Designing a minibinder against a Ligilactobacillus MPN domain protein

The target is an MPN domain-containing protein from Ligilactobacillus, of which this sequence may be one domain. Its binding site is mostly helical, mixing nonpolar side chains with arginines and other polar residues.

Target sequence: MAKFSSAALTDRELLTFLFEQHYSQNKSKQLVDKFFKEYESLGYLEYFTLTDWQKFLADADKAAVFASLCEFARRYRSQRHLNLGQIYSSKEVGEFLIERLGANKQECLVLLVLDNKNQLLDMKTIFKGTLNSSLVHPREIFNFALRYSAARFMVAHNHPSGNLQPSQNDLAMTKRLQQAGEIMGIELLDHIIVGNDNYLSMREEGIIN

Starting 66-residue minibinder: RYFKDWTREERRRFLENLRRHYDNMTEEQRREIYDILLDVLEEEYGGDLPPFENLFDIMDWLDEPR

This is the structural model for those sequences.
Amino acid sequence: MAKFSSAALTDRELLTFLFEQHYSQNKSKQLVDKFFKEYESLGYLEYFTLTDWQKFLADADKAAVFASLCEFARRYRSQRHLNLGQIYSSKEVGEFLIERLGANKQECLVLLVLDNKNQLLDMKTIFKGTLNSSLVHPREIFNFALRYSAARFMVAHNHPSGNLQPSQNDLAMTKRLQQAGEIMGIELLDHIIVGNDNYLSMREEGIIN
Amino acid sequence: RYFKDWTREERRRFLENLRRHYDNMTEEQRREIYDILLDVLEEEYGGDLPPFENLFDIMDWLDEPR
Repeated sequence: MAKFSSAALTDRELLTFLFEQHYSQNKSKQLVDKFFKEYESLGYLEYFTLTDWQKFLADADKAAVFASLCEFARRYRSQRHLNLGQIYSSKEVGEFLIERLGANKQECLVLLVLDNKNQLLDMKTIFKGTLNSSLVHPREIFNFALRYSAARFMVAHNHPSGNLQPSQNDLAMTKRLQQAGEIMGIELLDHIIVGNDNYLSMREEGIIN
Repeated sequence: RYFKDWTREERRRFLENLRRHYDNMTEEQRREIYDILLDVLEEEYGGDLPPFENLFDIMDWLDEPR
């Protein structure tokens, strides 16, 4: 049996696997096709109720199963936010982001904005795709940060390869953001690179301070 | 929260920090900060802005009592 990784599955493959625990292969394919024809993405499940599952599956017992899976995900998501309120270390953020970004097949840049007590004010995905200093625009970052009157910010992105070494583009982007932040009075605390199950903090490595 | 809703003290600190760095900015840095601030101000104030040509114009405008 090949090594199983749910993180390596596409959205369709993941949903197919879940339906196959309760339906035949042929029926699971039909349900997956029906779902993505009607809803286009897994994101629509965020507010999917038991009634929505009952309508979709026409099977009360199986609707309860899938509604429960969605409820489990909502509770897990909610309780995770409670664990990252005030930030004390790059390690806390790195470990949090491994769970959030570590399995992504595409590079994503995430912005975290903080107050002067290092309380996380908000977090936003700024960019998806291969990072390039010319494609990551400081105005998107600072437009967001200025709204909060943020004292500090952090950026993080993943390397789908798992290699944690900063690229030249990563370093150039970091320096550009640090310089703009100094001028704007919004300090760049760190740039974190996330691999599959570990992280690199540019602050910990002495690349920024 | 919007940049236009900042307190007078928040705005004053922001301007003071910009002034501290102004003479040491390269022309490229001044342009970049100008573009950032212009984008924010245009989003929040719309057509009620004077024509700004550079960062100094924005800083001068922000410094006026309102």

The site spans two stretches of the target, His137 to Ser149 and Arg176 to Gly185, which the binder meets with its first two helices and nearby loops. All structures and effects here come from computation rather than experiment. Each design makes one mutation in the parent, the best binder so far.

1. Binder Phe3 lies in the opening loop against the target's Leu146, so what follows from mutating phenylalanine 3 to lysine? The design scores below the parent. Lys3 rests on target Arg147 instead, while binder Tyr2 gains target Phe144 and binder Trp6 leaves target Ser149. Lysine probably covers a nonpolar leucine less well than a ring does.

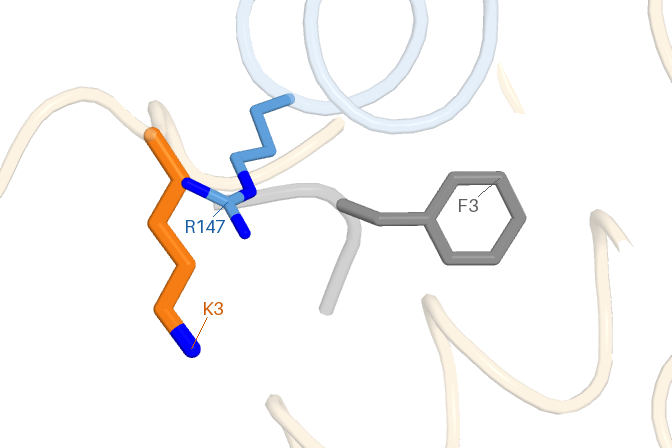
Phenylalanine 3 (gray) to lysine (orange), with target Arg147 (blue). These views use one predicted model apiece and draw its polar contacts as dashes; the text goes by what most predictions agree on, which may be fewer bonds.

2. What about methionine 25 to tyrosine, where the loop between the first two helices touches target Ile183? This is predicted to be severely damaging, and no reliable bound arrangement emerges. A rigid ring may not fit where flexible methionine does, though there are no contacts to confirm it.

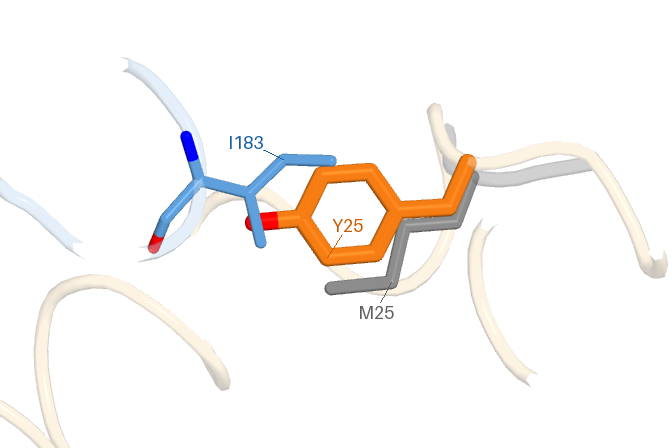
Methionine 25 to tyrosine, overlaid on the parent's pose, with target Ile183.

3. Leu18, in the binder's first helix, also meets target Ile183. Does leucine 18 to isoleucine matter? Predicted affinity is higher, and this design becomes the parent. Ile18 keeps the same partner, and binder Arg1 gains a hydrogen bond to target Ser149. The shifted branch may fit the nonpolar surface more closely.

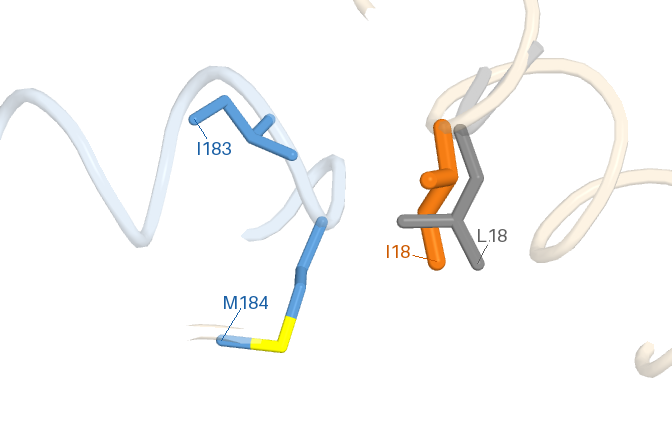
Leucine 18 to isoleucine, with target Ile183 and Met184.

4. Given that hydrogen bond to target Ser149, how does arginine 1 to lysine fare? It scores about level with the parent, which stays. Lys1 instead forms a backbone-to-backbone hydrogen bond with target Arg147, and binder Tyr2 settles against that arginine, perhaps compensating.

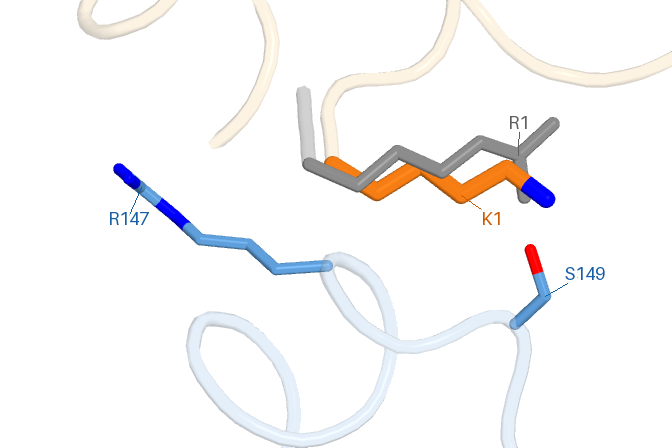
Arginine 1 to lysine, with target Arg147 and Ser149.

5. And arginine 1 to leucine, which makes the partner of target Ser149 nonpolar? This is predicted to be tolerated, without gain. The same backbone bond and binder Tyr2 contact form with target Arg147, suggesting that position 1 needs no charge.

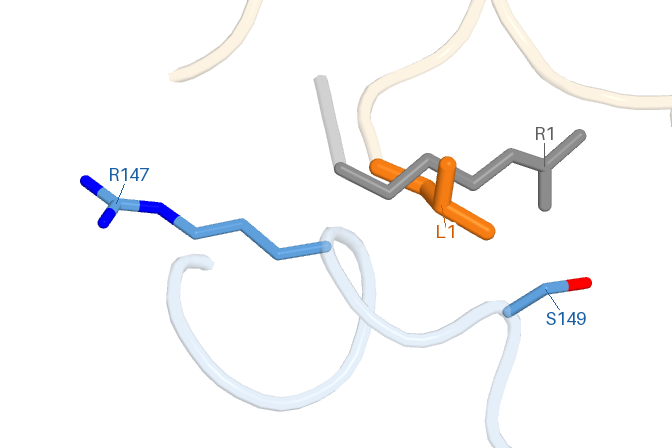
Arginine 1 to leucine, with target Arg147 and Ser149.

6. Ile36, in the binder's second helix, sits among the target's Pro138, Arg139, Phe142 and Met184. What does isoleucine 36 to leucine do? It is predicted to destabilize the complex greatly. Leu36 loses Pro138, and binder His21 and Ile33 lose target Glu182 and Ala180 respectively, although binder Asp39 gains a salt bridge to Arg139. The altered branching probably unsettles the surrounding fit.

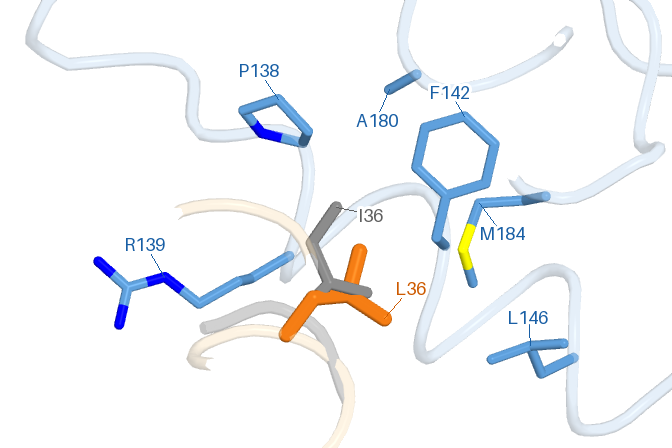
Isoleucine 36 to leucine, with target Pro138, Arg139, Phe142 and Met184.

7. Binder Tyr2 only grazes target Arg147, so what comes of tyrosine 2 to tryptophan? Predicted affinity hardly moves, and the parent stays. The larger ring lies against Arg147, but binder Arg1 loses its bond to target Ser149, and the two effects may cancel.

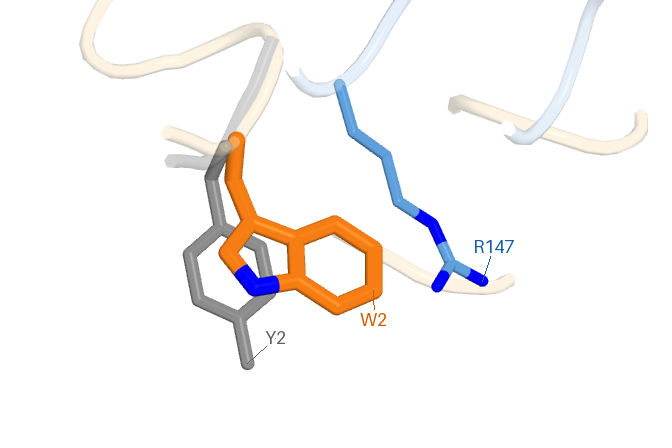
Tyrosine 2 to tryptophan, with target Arg147.

8. How does leucine 37 to phenylalanine work out, at a second-helix position that just brushes target Leu146? The design scores far below the parent. Phe37 reaches target Met184, a gain that does not explain the result. The ring might crowd the binder's own helices.

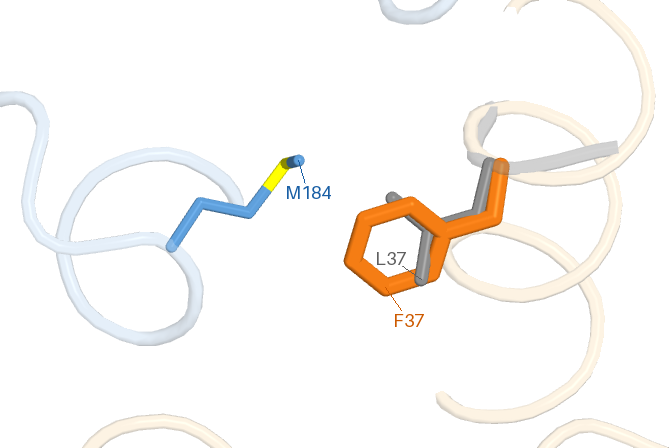
Leucine 37 to phenylalanine, with target Met184.

9. What happens with isoleucine 36 to alanine, trimming the side chain that meets target Pro138, Arg139, Phe142 and Met184? Predicted affinity is much lower. Ala36 retains only Arg139, and binder Ile18 comes away from target Ile183. A methyl group seems too small to fill this space.

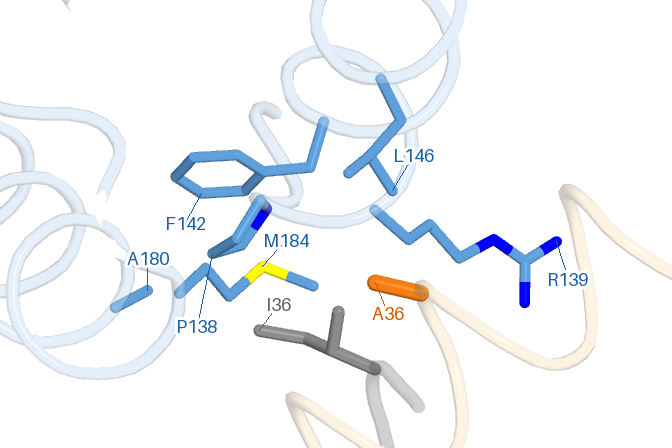
Isoleucine 36 to alanine, with target Pro138, Arg139, Phe142 and Met184.

10. Binder Asp39 touches target Arg139 and hydrogen-bonds to target Asn143. What does a charge reversal, aspartate 39 to arginine, bring? The predicted effect is about neutral, and the parent stays. Arg39 loses the hydrogen bond and sits against the like-charged Arg139, but a new salt bridge to target Glu140 plausibly offsets this.

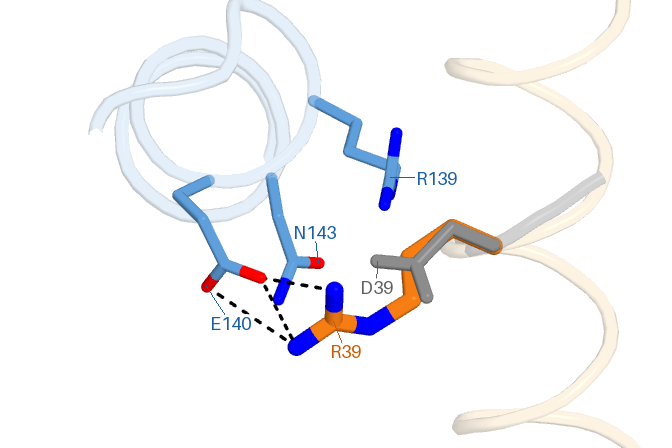
Aspartate 39 to arginine, with target Arg139, Glu140 and Asn143.

11. Back in the first helix, what does isoleucine 18 to alanine do at the contact with target Ile183? It is predicted to impair binding severely. Ala18 scarcely reaches Ile183, and binder Arg1, His21 and Ile36 lose target Ser149, Glu182 and Met184 respectively. Bulk here appears to support the wider interface.

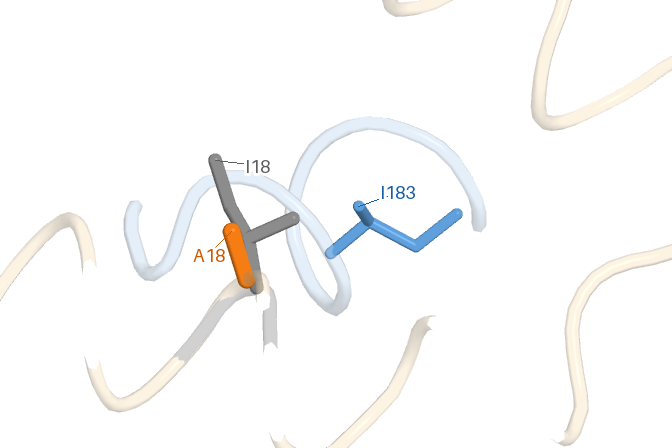
Isoleucine 18 to alanine, with target Ile183.

12. Phe56, in the binder's third helix, has no lasting contact with the target. Does phenylalanine 56 to leucine register? It is predicted to be advantageous and is carried forward. Leu56 also makes no stable contact, and binder His21 loses target Glu182, so the interface offers no explanation. Packing within the binder may be responsible.

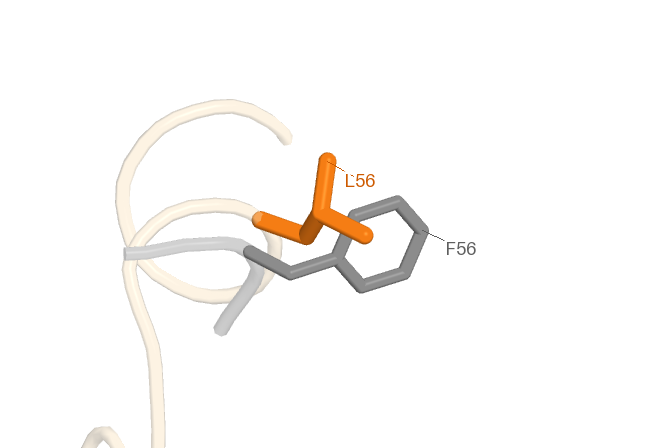
Phenylalanine 56 to leucine, with no target residue near enough to draw.

13. Binder Glu32 lies against target Pro138 and Arg176, forming a salt bridge with the latter. What results from shortening glutamate 32 to aspartate? The design scores above the parent and replaces it. Asp32 keeps Pro138 and the bridge, though it no longer lies along Arg176. Binder Gln29 and Asp35 gain hydrogen bonds to target Gln179 and His137 respectively, suggesting that the shorter acid lets the second helix seat better.

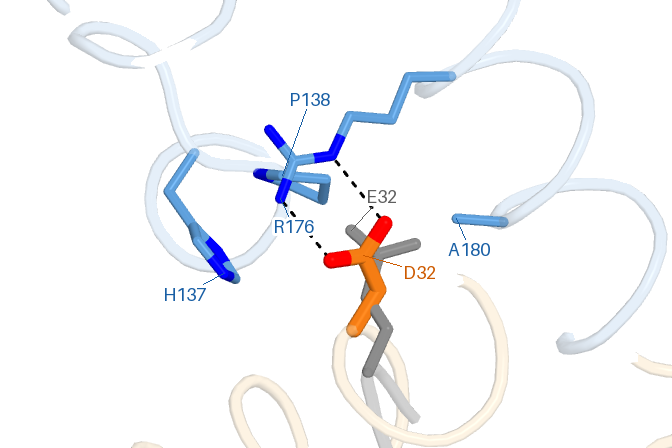
Glutamate 32 to aspartate, with target His137, Pro138, Arg176 and Ala180.

14. How does the hollow formed by target Pro138, Arg139, Phe142 and Met184 respond to isoleucine 36 to tryptophan? Predicted affinity falls sharply. Trp36 trades Phe142 for target Ala180, while binder Gln29, Asp32 and Asp35 lose interactions with target Ile183, Pro138 and His137 respectively. Despite new contacts elsewhere with target Arg139 and Arg147, the bulky ring probably displaces the helix.

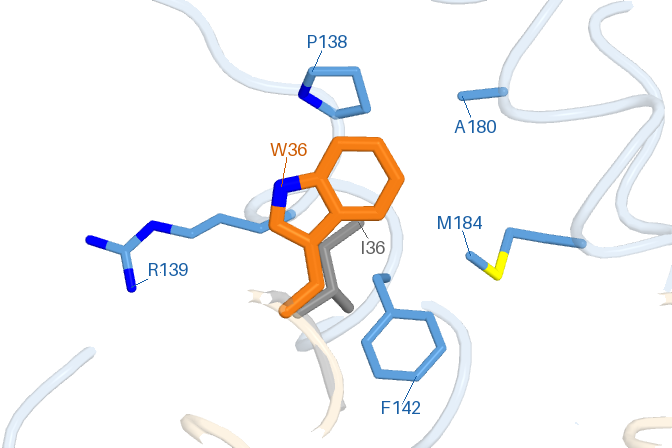
Isoleucine 36 to tryptophan, with target Pro138, Arg139, Phe142, Ala180 and Met184.

15. What of isoleucine 36 to valine, in that same hollow? It is predicted to be tolerated, and the parent stays. Val36 holds all four contacts. Valine shares isoleucine's branch at the beta carbon, which leucine, alanine and tryptophan lack, so that shape is probably what fits.

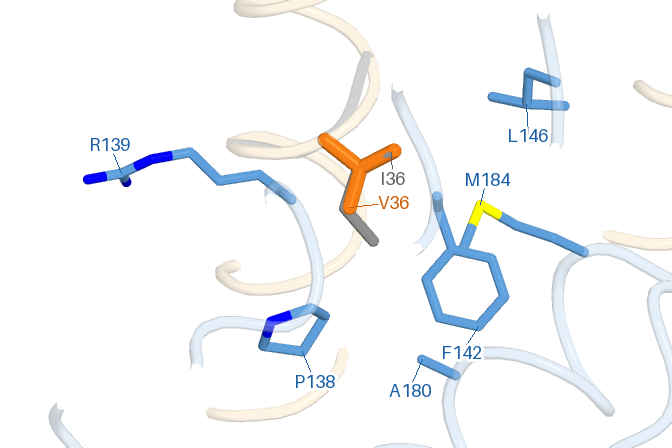
Isoleucine 36 to valine, with target Pro138, Arg139, Phe142 and Met184.

16. Binder Arg30 has no consistent partner on the target, so does arginine 30 to tyrosine make a difference? The design scores much like the parent and is not kept. Tyr30 finds no partner either. Binder Glu28 gains contact with target Arg176 while binder Asp35 loses its bond to target His137, possibly an even trade.

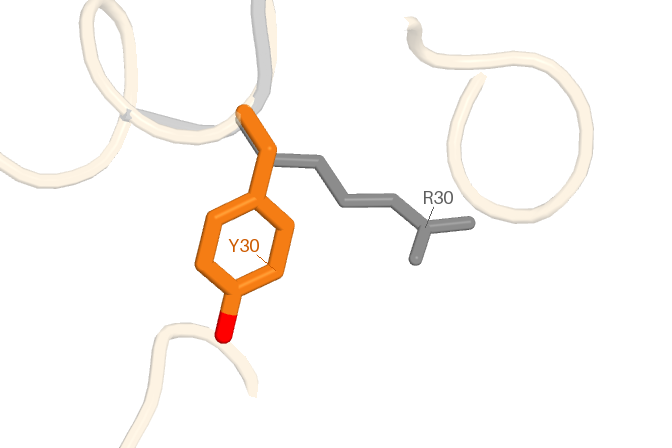
Arginine 30 to tyrosine, with no target residue near enough to draw.

17. Binder Ile33 nestles against target Ala180, Ile183 and Met184. How does isoleucine 33 to leucine compare? Predicted affinity is lower. Leu33 touches the same three residues, so the contacts leave the drop unexplained, though a subtler mismatch in shape is possible.

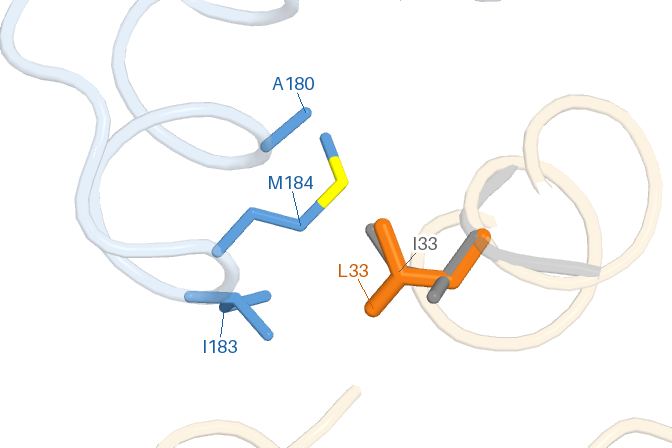
Isoleucine 33 to leucine, with target Ala180, Ile183 and Met184.

The best overall is design 13, which combines leucine 18 to isoleucine, phenylalanine 56 to leucine and glutamate 32 to aspartate. It scores far above the start, with a confidently predicted interface.

Final sequence: RYFKDWTREERRRFLENIRRHYDNMTEEQRRDIYDILLDVLEEEYGGDLPPFENLLDIMDWLDEPR

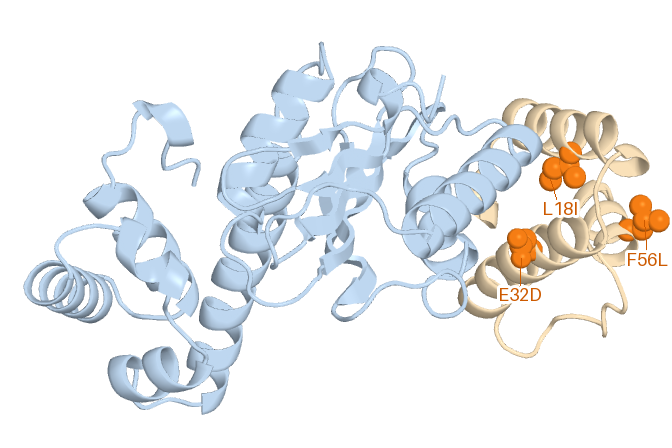
The final complex, with the target pale blue, the binder pale orange and the mutated side chains as orange spheres.

The predictions favor a closely fitted nonpolar center, with binder Phe14, Ile18, Met25, Ile33 and Ile36 covering the target's Pro138, Phe142, Leu146, Ala180, Ile183 and Met184. Isoleucine is preferred to leucine at binder positions 18, 33 and 36, and valine also serves at 36. Around this center they favor polar partners: a short acid at binder position 32 for target Arg176, with binder Gln29, Asp35 and Glu43 meeting target Gln179, His137 and Arg147 respectively. Away from the interface, leucine is preferred to phenylalanine at 56.

Binder positions 1, 2, 30 and 39 accept the replacements tried, without benefit. The predictions argue against alanine at 18 or 36, lysine in place of Phe3, and aromatic rings at 25, 36 or 37.